Scientist: What surface of the target does this nanobody cover?

Colleague: Mainly one face of a helix and the loop after it, along with the edge of a nearby strand. The target is a RelE/ParE family toxin from a type II toxin-antitoxin system of Alphaproteobacteria.

Scientist: The target sequence is: MNVRFHSRALSDLQSIHDWIAEDSPRAADNVILRIDQSISLLESFPRIGRTGLVEETREIAVPNTPYVVVYSEPDAFEIWVLRVIHGRQKYPPDGGNA

The starting nanobody is: DVQLVESGGGSVQAGGSLRLSCAASGRTSGIKAMAWFRQAPGKEREFVVAILIRNGYTSYADSVKGRFTISVDNAKDTVYLQMNSLKPEDTAVYYCAASVFPSGSTGLEKYWGLGTQVTVSS

Structure prediction before any mutation:
């Protein structure tokens, strides 16, 4: 099982880190670690996420953070991390509302 | 390889508690993560909780958060699921799963137990 990151997901992670790090570099590192640990669980159990609002995607909430990992499993060998979004952020942009 | 044996299932009234156990044997030092899934009749198997063995990092399904707690006894290679405030909707066969580092081939290996029945009556 290979975990791959869409460029947008990498940008999401950098933005999350930078925003939090303005107040606390340690808190920023901890949030990134929790996101990484949730992605590590996806490597072990790809179907732990709920069915996403976007077709062929799934979502897993990152414990003790407001963030959600949006991912897909396009085949038996790969997981693609598509986005990492704040749980109150609109995603998909037009619809789904939390 | 790894074998998983669940126990602790049974029948209980709504509001009650049960504790499930999953004993792992075989190449247990290679286990990366363990999880509980459940399957109610006519439904797909659904995620309940997962834990990374190395550091105890956990993720719970929203439907069980605050009511269920996973724990690990590394000395016994056993994972527990404490289920409190049980609801009829929790009725299912509960399966233990393990993700194991490969011994020399490709990718993580997944192993499943045979499941244990939990029945919650109103």

Colleague: We'll number each chain sequentially, without an antibody scheme. All structures and effects on binding here are computed predictions, not measurements.

Scientist: What happens to binding if we go with p.Ser99His in the binder's CDR3?

Colleague: Predicted binding gets weaker. Like serine, histidine hydrogen-bonds to target Ser44 and rests against it and Phe45. Nearby, binder Lys110 trades its contact with target Phe45 for a bond to the Ser44 backbone, while binder Lys32 and Leu108 lose contacts with the target's Ser40 backbone and Glu43, respectively. The ring may disturb its neighbours. The starting design remains our reference, the best so far.

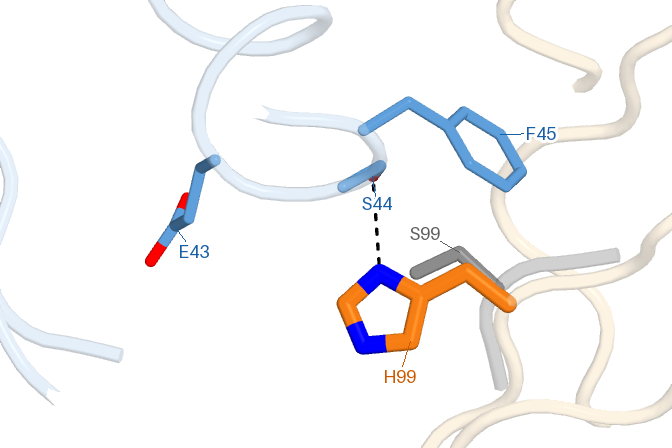
The p.Ser99His site with target Glu43, Ser44 and Phe45, showing the old side chain in gray, the new in orange and target residues in blue. These views use one predicted model apiece and draw its polar contacts as dashes; the text follows the consensus of the predictions, so the two can differ.

Scientist: Weaker or stronger: the binder with p.Ala33Trp in CDR1 and p.Tyr57His in CDR2?

Colleague: Far weaker in the prediction, with no reliable bound arrangement. In the reference, binder Ala33 touches target Phe45, while binder Tyr57 lies along the target helix, hydrogen-bonding to Ser38 and the Arg34 backbone. Tryptophan could be too bulky, or histidine could cover the helix less well; this variant can't separate them.

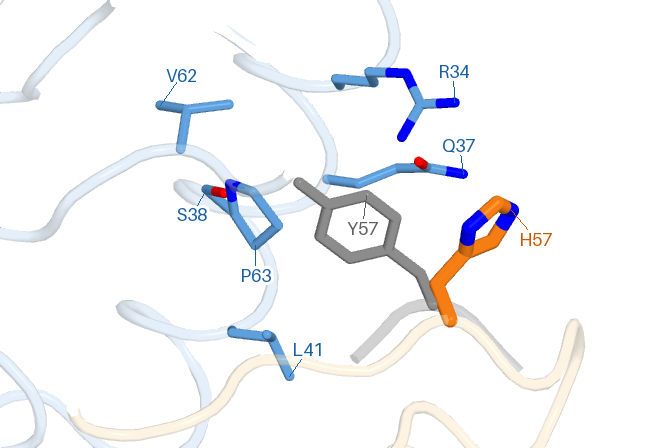
The p.Tyr57His site, laid onto the earlier design's pose, with target Arg34, Gln37, Ser38, Leu41 and Pro63.

Scientist: Characterise the binding outcome of p.Thr58Ala in CDR2.

Colleague: Improved binding is predicted, so this becomes the reference. Threonine and alanine both merely graze target Pro63, leaving the gain unexplained by contacts.

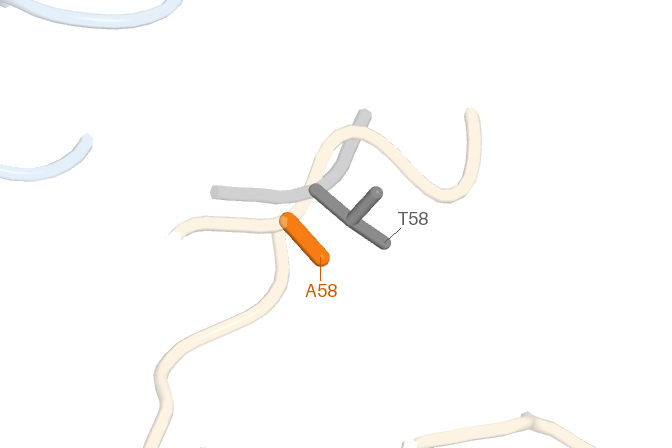
The p.Thr58Ala site, with no target residue near enough to draw.

Scientist: Does p.Ala35Ser in CDR1 weaken the interaction?

Colleague: Yes, it greatly weakens the modelled interaction. Binder Ala35 sits against target Phe45, and with serine the complex can't be placed with confidence. A hydroxyl probably costs too much to bury beside that nonpolar ring.

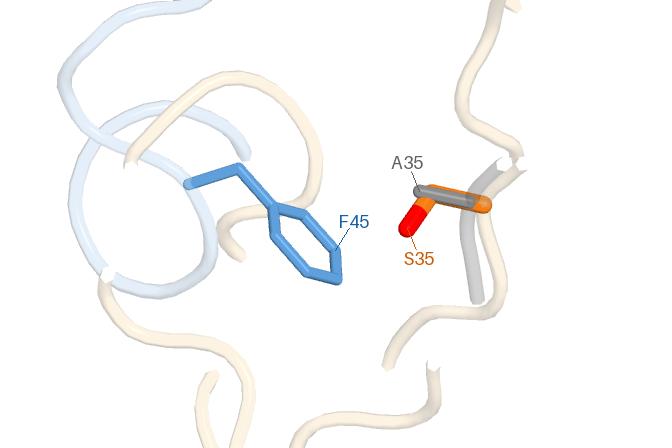
The p.Ala35Ser site, laid onto the earlier design's pose, with target Phe45.

Scientist: What happens if we combine p.Asn55Asp in CDR2 with p.Lys110Gln in CDR3?

Colleague: Predicted binding improves, and both join the reference. Binder Asn55 hardly reaches target Gln37, whereas aspartate accepts a hydrogen bond from it. Binder Gln110 keeps lysine's contact with target Phe45 and adds a hydrogen bond to the target's Ser44 backbone. Either substitution, or both, could be responsible.

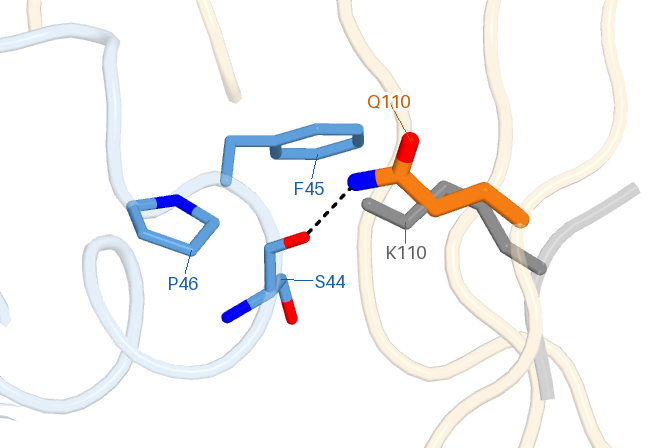
The p.Lys110Gln site with target Ser44, Phe45 and Pro46.

Scientist: Weaker or stronger with p.Leu52Phe in CDR2?

Colleague: Much weaker, by prediction. Binder Leu52 fits against target Gln37, Ser40 and Leu41, but the phenylalanine variant has no dependable binding geometry. Being hydrophobic seems insufficient here; a larger, flat ring may not fit where leucine does.

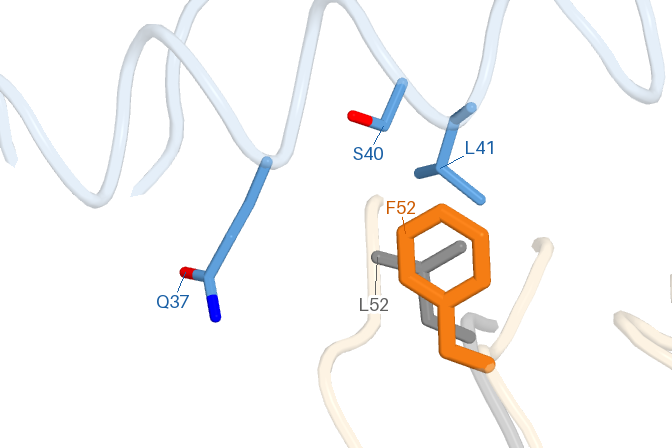
The p.Leu52Phe site with target Gln37, Ser40 and Leu41.

Scientist: How would you characterise the outcome of p.Ser99Asn?

Colleague: Impaired binding is expected. Asparagine preserves serine's hydrogen bond to target Ser44 and its packing with Ser44 and Phe45. However, binder Lys32 loses its bond to the target's Ser40 backbone and its salt bridge to Glu43, and binder Leu108 leaves that glutamate too. Again, extra size may unsettle the surroundings.

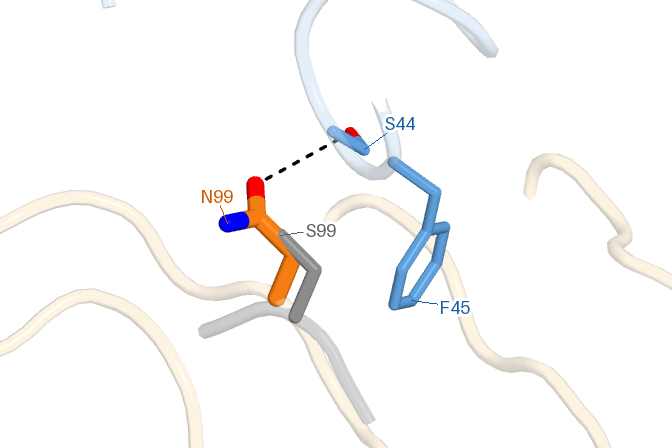
The p.Ser99Asn site with target Ser44 and Phe45.

Scientist: Does p.Tyr57Phe weaken the interaction?

Colleague: No, the predicted interaction tightens, and this variant becomes the reference. Removing the hydroxyl removes the hydrogen bonds to target Ser38 and the Arg34 backbone, yet the ring still covers target Arg34, Gln37, Ser38, Leu41 and Pro63. That suggests the packing matters most, and that those bonds don't repay the cost of taking the hydroxyl out of water. Binder Ala50 also gains contact with target Leu41.

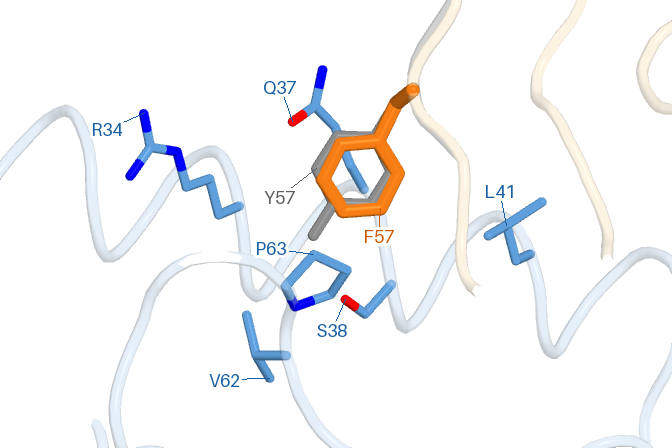
The p.Tyr57Phe site with target Arg34, Gln37, Ser38, Leu41 and Pro63.

Scientist: What happens to binding with p.Leu52Asn?

Colleague: It gets far weaker in the prediction. Where leucine nestles against target Gln37, Ser40 and Leu41, asparagine only brushes the last two. Binder framework residue Phe37 also loses contact with target Ile48. Together with the phenylalanine result, this suggests that both leucine's shape and its nonpolar character count.

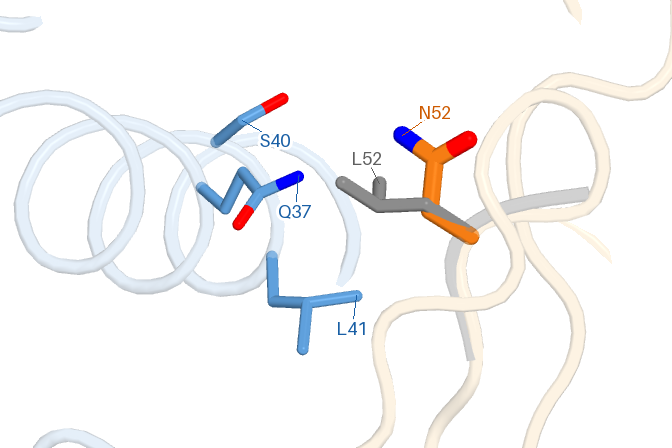
The p.Leu52Asn site with target Gln37, Ser40 and Leu41.

Scientist: Weaker or stronger: the binder with p.Gly107Glu in CDR3?

Colleague: Neither, as modelled, so the reference keeps glycine. Glycine scarcely meets target Met1, while glutamate hydrogen-bonds to its backbone. Meanwhile binder Lys32 loses a bond to target Ser40, and binder Ala50 loses contact with target Phe45. The changes may offset each other, or a bond at the chain's end may be worth little.

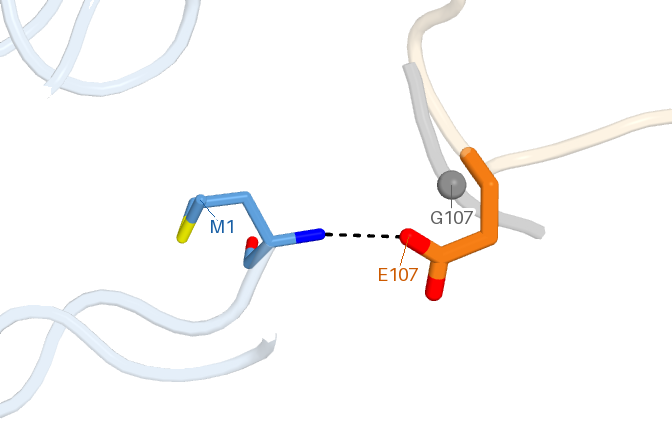
The p.Gly107Glu site with target Met1.

Scientist: Characterise the outcome of p.Ala50Glu in CDR2.

Colleague: Severely impaired binding is predicted. The methyl group of binder Ala50 lies against target Leu41 and Phe45, and no trustworthy complex emerges with glutamate. A longer, charged side chain probably both crowds this hydrophobic patch and resists burial there.

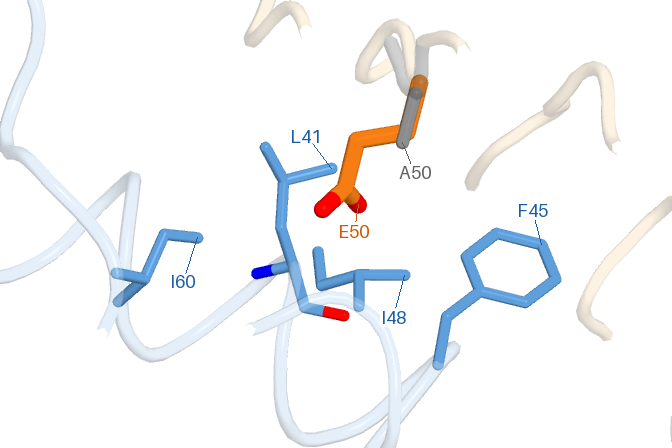
The p.Ala50Glu site, laid onto the earlier design's pose, with target Leu41, Phe45, Ile48 and Ile60.

Scientist: Does p.Ala33Tyr weaken the interaction?

Colleague: Yes, the computed interaction is far weaker. In the current reference, binder Ala33 only lightly touches target Leu41, Ser44 and Phe45. With tyrosine, the binder's placement becomes uncertain. Light contact apparently doesn't mean there is room for a ring.

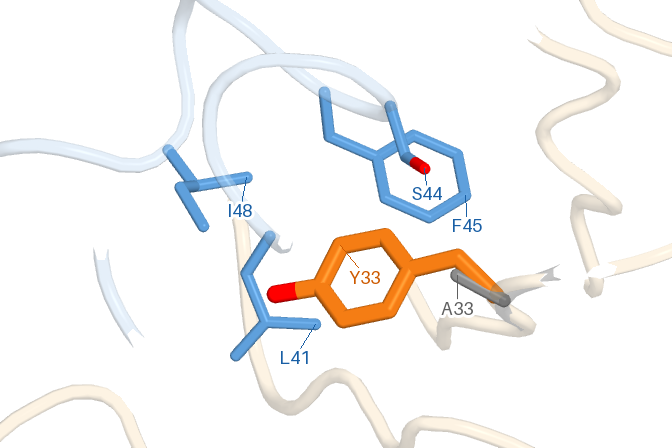
The p.Ala33Tyr site, laid onto the earlier design's pose, with target Leu41, Ser44, Phe45 and Ile48.

Scientist: What happens if we go with p.Gly107Tyr?

Colleague: Nothing really; predicted binding is roughly unchanged, and the reference stands. Instead of glycine's faint contact with target Met1, tyrosine leans on target Phe77. Binder Lys32 drops a bond to target Ser40, though, and binder Ala50 parts from target Leu41. The aromatic contact brings no evident net benefit.

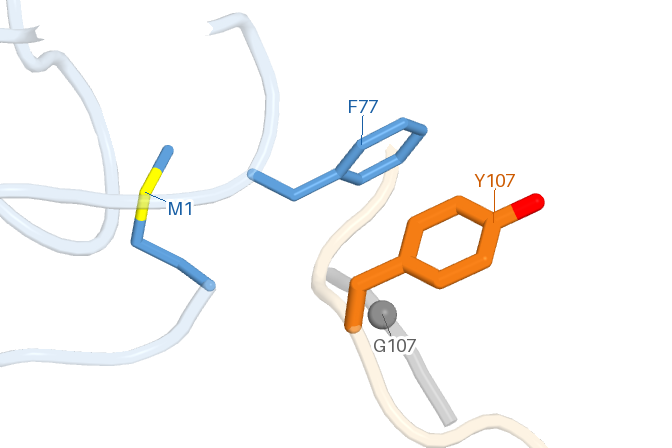
The p.Gly107Tyr site with target Met1 and Phe77.

Scientist: And p.Gly107Ser, weaker or stronger?

Colleague: Neither, according to the prediction, so glycine stays. Serine makes no lasting contact with target Met1 or any other target residue, and binder Lys32 again loses a bond to target Ser40. This looks like a tolerant position at the rim.

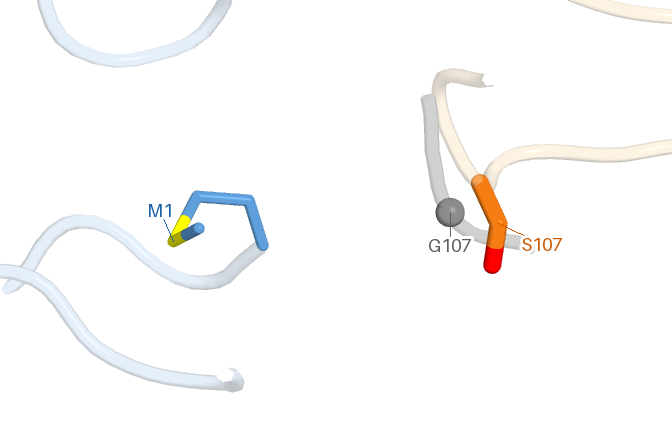
The p.Gly107Ser site with target Met1.

Scientist: Characterise the binding outcome of p.Ala33Asn.

Colleague: Greatly impaired binding is expected. Asparagine makes more contact than alanine, pressing on target Leu41 and Phe45 and hydrogen-bonding to Ser44. But binder Lys32 loses its hydrogen bonds to target Ser40, and binder Phe37 comes away from target Ile48. The larger residue may wedge the surrounding surfaces apart.

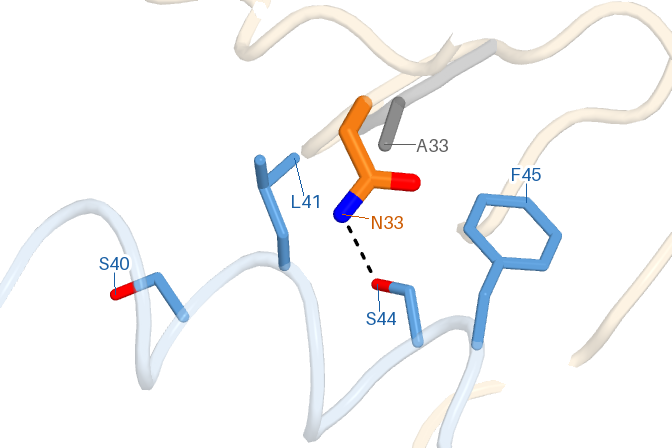
The p.Ala33Asn site with target Ser40, Leu41, Ser44 and Phe45.

Scientist: Does p.Asp55Lys weaken the interaction?

Colleague: No, the modelled interaction is essentially unaffected, and the reference retains aspartate. The hydrogen bond to target Gln37 gives way to a glancing touch, and binder Ala50 loses contact with target Leu41. Since even charge reversal is tolerated, that bond seems dispensable.

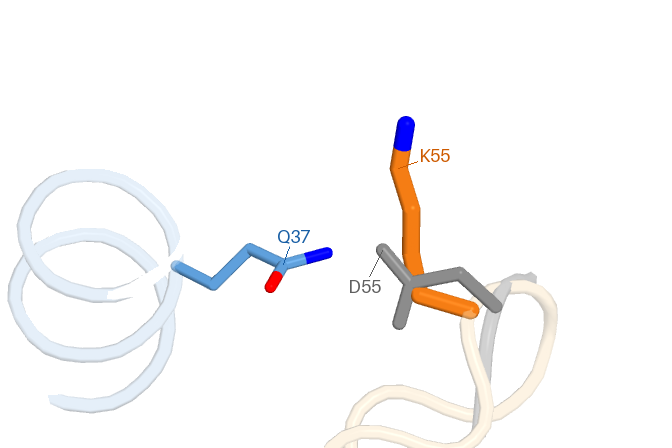
The p.Asp55Lys site with target Gln37.

Scientist: What happens with p.Ile51Leu and p.Asp55Phe together in CDR2?

Colleague: Predicted binding gets weaker. Binder residue 51 only skims target Leu41 in either form, while phenylalanine gives up aspartate's bond to target Gln37 and hardly touches it. Lysine loses that bond without a clear penalty, so the contacts don't explain this result, and neither substitution can be singled out.

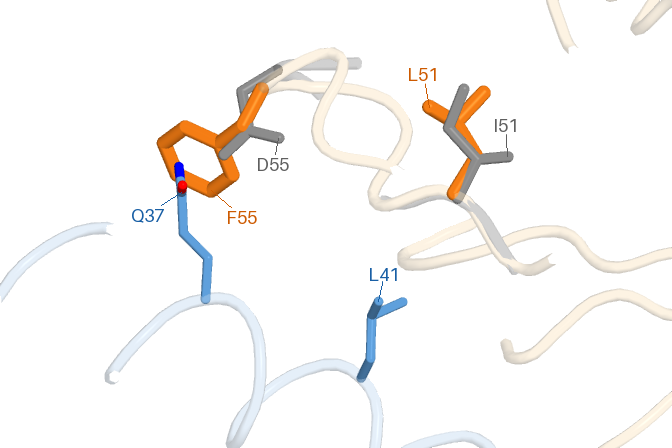
The p.Ile51Leu and p.Asp55Phe sites with target Gln37 and Leu41.

Scientist: Weaker or stronger: the binder with p.Ser99Val?

Colleague: Far weaker, as computed. Valine still meets target Ser44 and Phe45 but can't make serine's hydrogen bond to Ser44. Binder Lys32 also loses its bonds to target Ser40, and binder Phe37 its contact with target Ile48. Histidine and asparagine keep the Ser44 bond and suffer less, suggesting that both small size and hydrogen bonding matter.

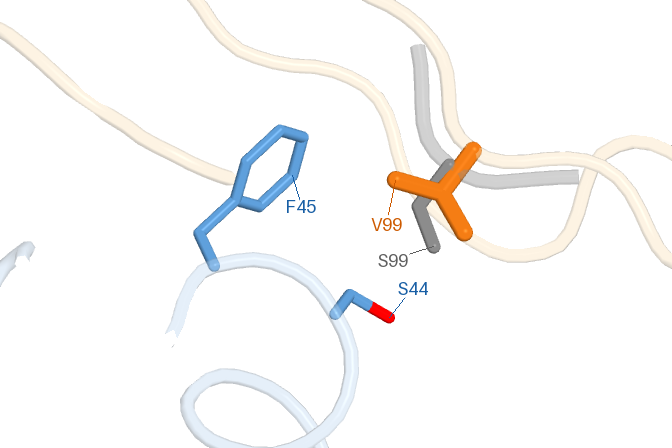
The p.Ser99Val site with target Ser44 and Phe45.

Scientist: How would you characterise the outcome of p.Ala33Leu?

Colleague: Predicted binding is heavily impaired. Leucine turns alanine's light touch on target Leu41, Ser44 and Phe45 into close packing. Yet binder Ala50 loses contact with target Leu41 and Phe45, and binder Lys32 loses a bond to target Ser40. Aromatic, polar and aliphatic replacements all fare badly here, which points to size as the likely problem.

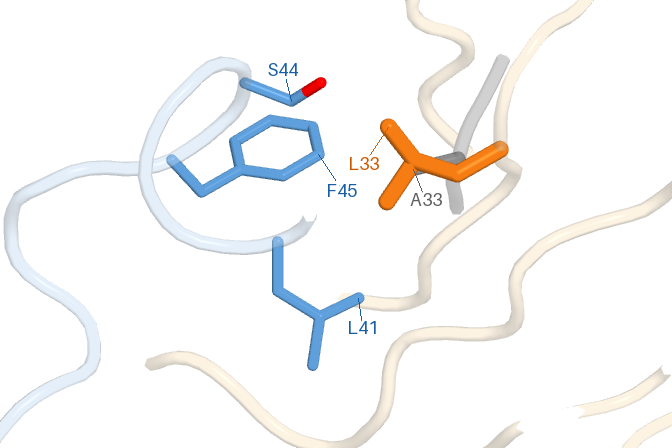
The p.Ala33Leu site with target Leu41, Ser44 and Phe45.

Scientist: Which design is best overall?

Colleague: The reference carrying p.Asn55Asp, p.Tyr57Phe, p.Thr58Ala and p.Lys110Gln. It is predicted to bind far better than the start, with a confidently modelled interface.

Its sequence is: DVQLVESGGGSVQAGGSLRLSCAASGRTSGIKAMAWFRQAPGKEREFVVAILIRDGFASYADSVKGRFTISVDNAKDTVYLQMNSLKPEDTAVYYCAASVFPSGSTGLEQYWGLGTQVTVSS

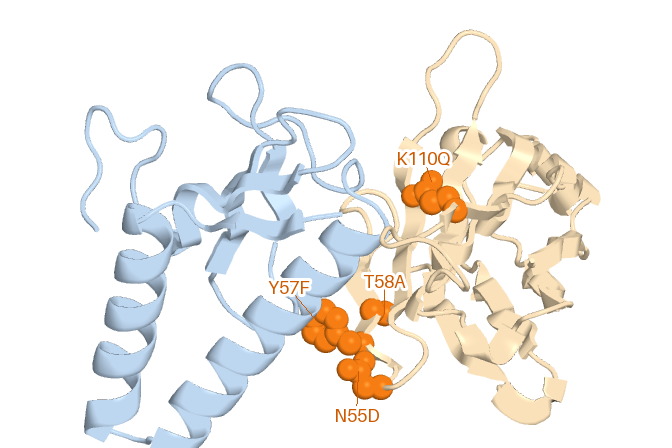
The whole final complex, with the target pale blue, the binder pale orange and side chains that differ from the start as orange spheres.

Scientist: So what does this target want from a binder?

Colleague: The predictions favor a close, nonpolar fit around target Leu41, Phe45 and Ile48. That means alanines at binder positions 33, 35 and 50, alongside the binder's Phe37, Phe47 and Ala97, which make contact but aren't varied here. Along the helix they favor leucine at binder position 52 and phenylalanine at 57, with alanine at 58 for reasons the contacts don't reveal.

Around that core, they favor a small hydrogen-bonding residue, serine, at binder position 99, facing target Ser44. Binder Gln110 bonds to the same residue's backbone, though its individual benefit is unresolved. Binder Lys32 links to target Ser40 and Glu43, and binder Asp62 forms a salt bridge with target Arg50; neither is tested by substitution. Binder position 107 is permissive, and 55 accepts aspartate or lysine.

The predictions argue against bulk at binder positions 33 and 99, a hydroxyl at 35, a long charged side chain at 50, and an aromatic or polar replacement at 52. They favor preserving the fit of the whole patch over adding a contact at its neighbours' expense.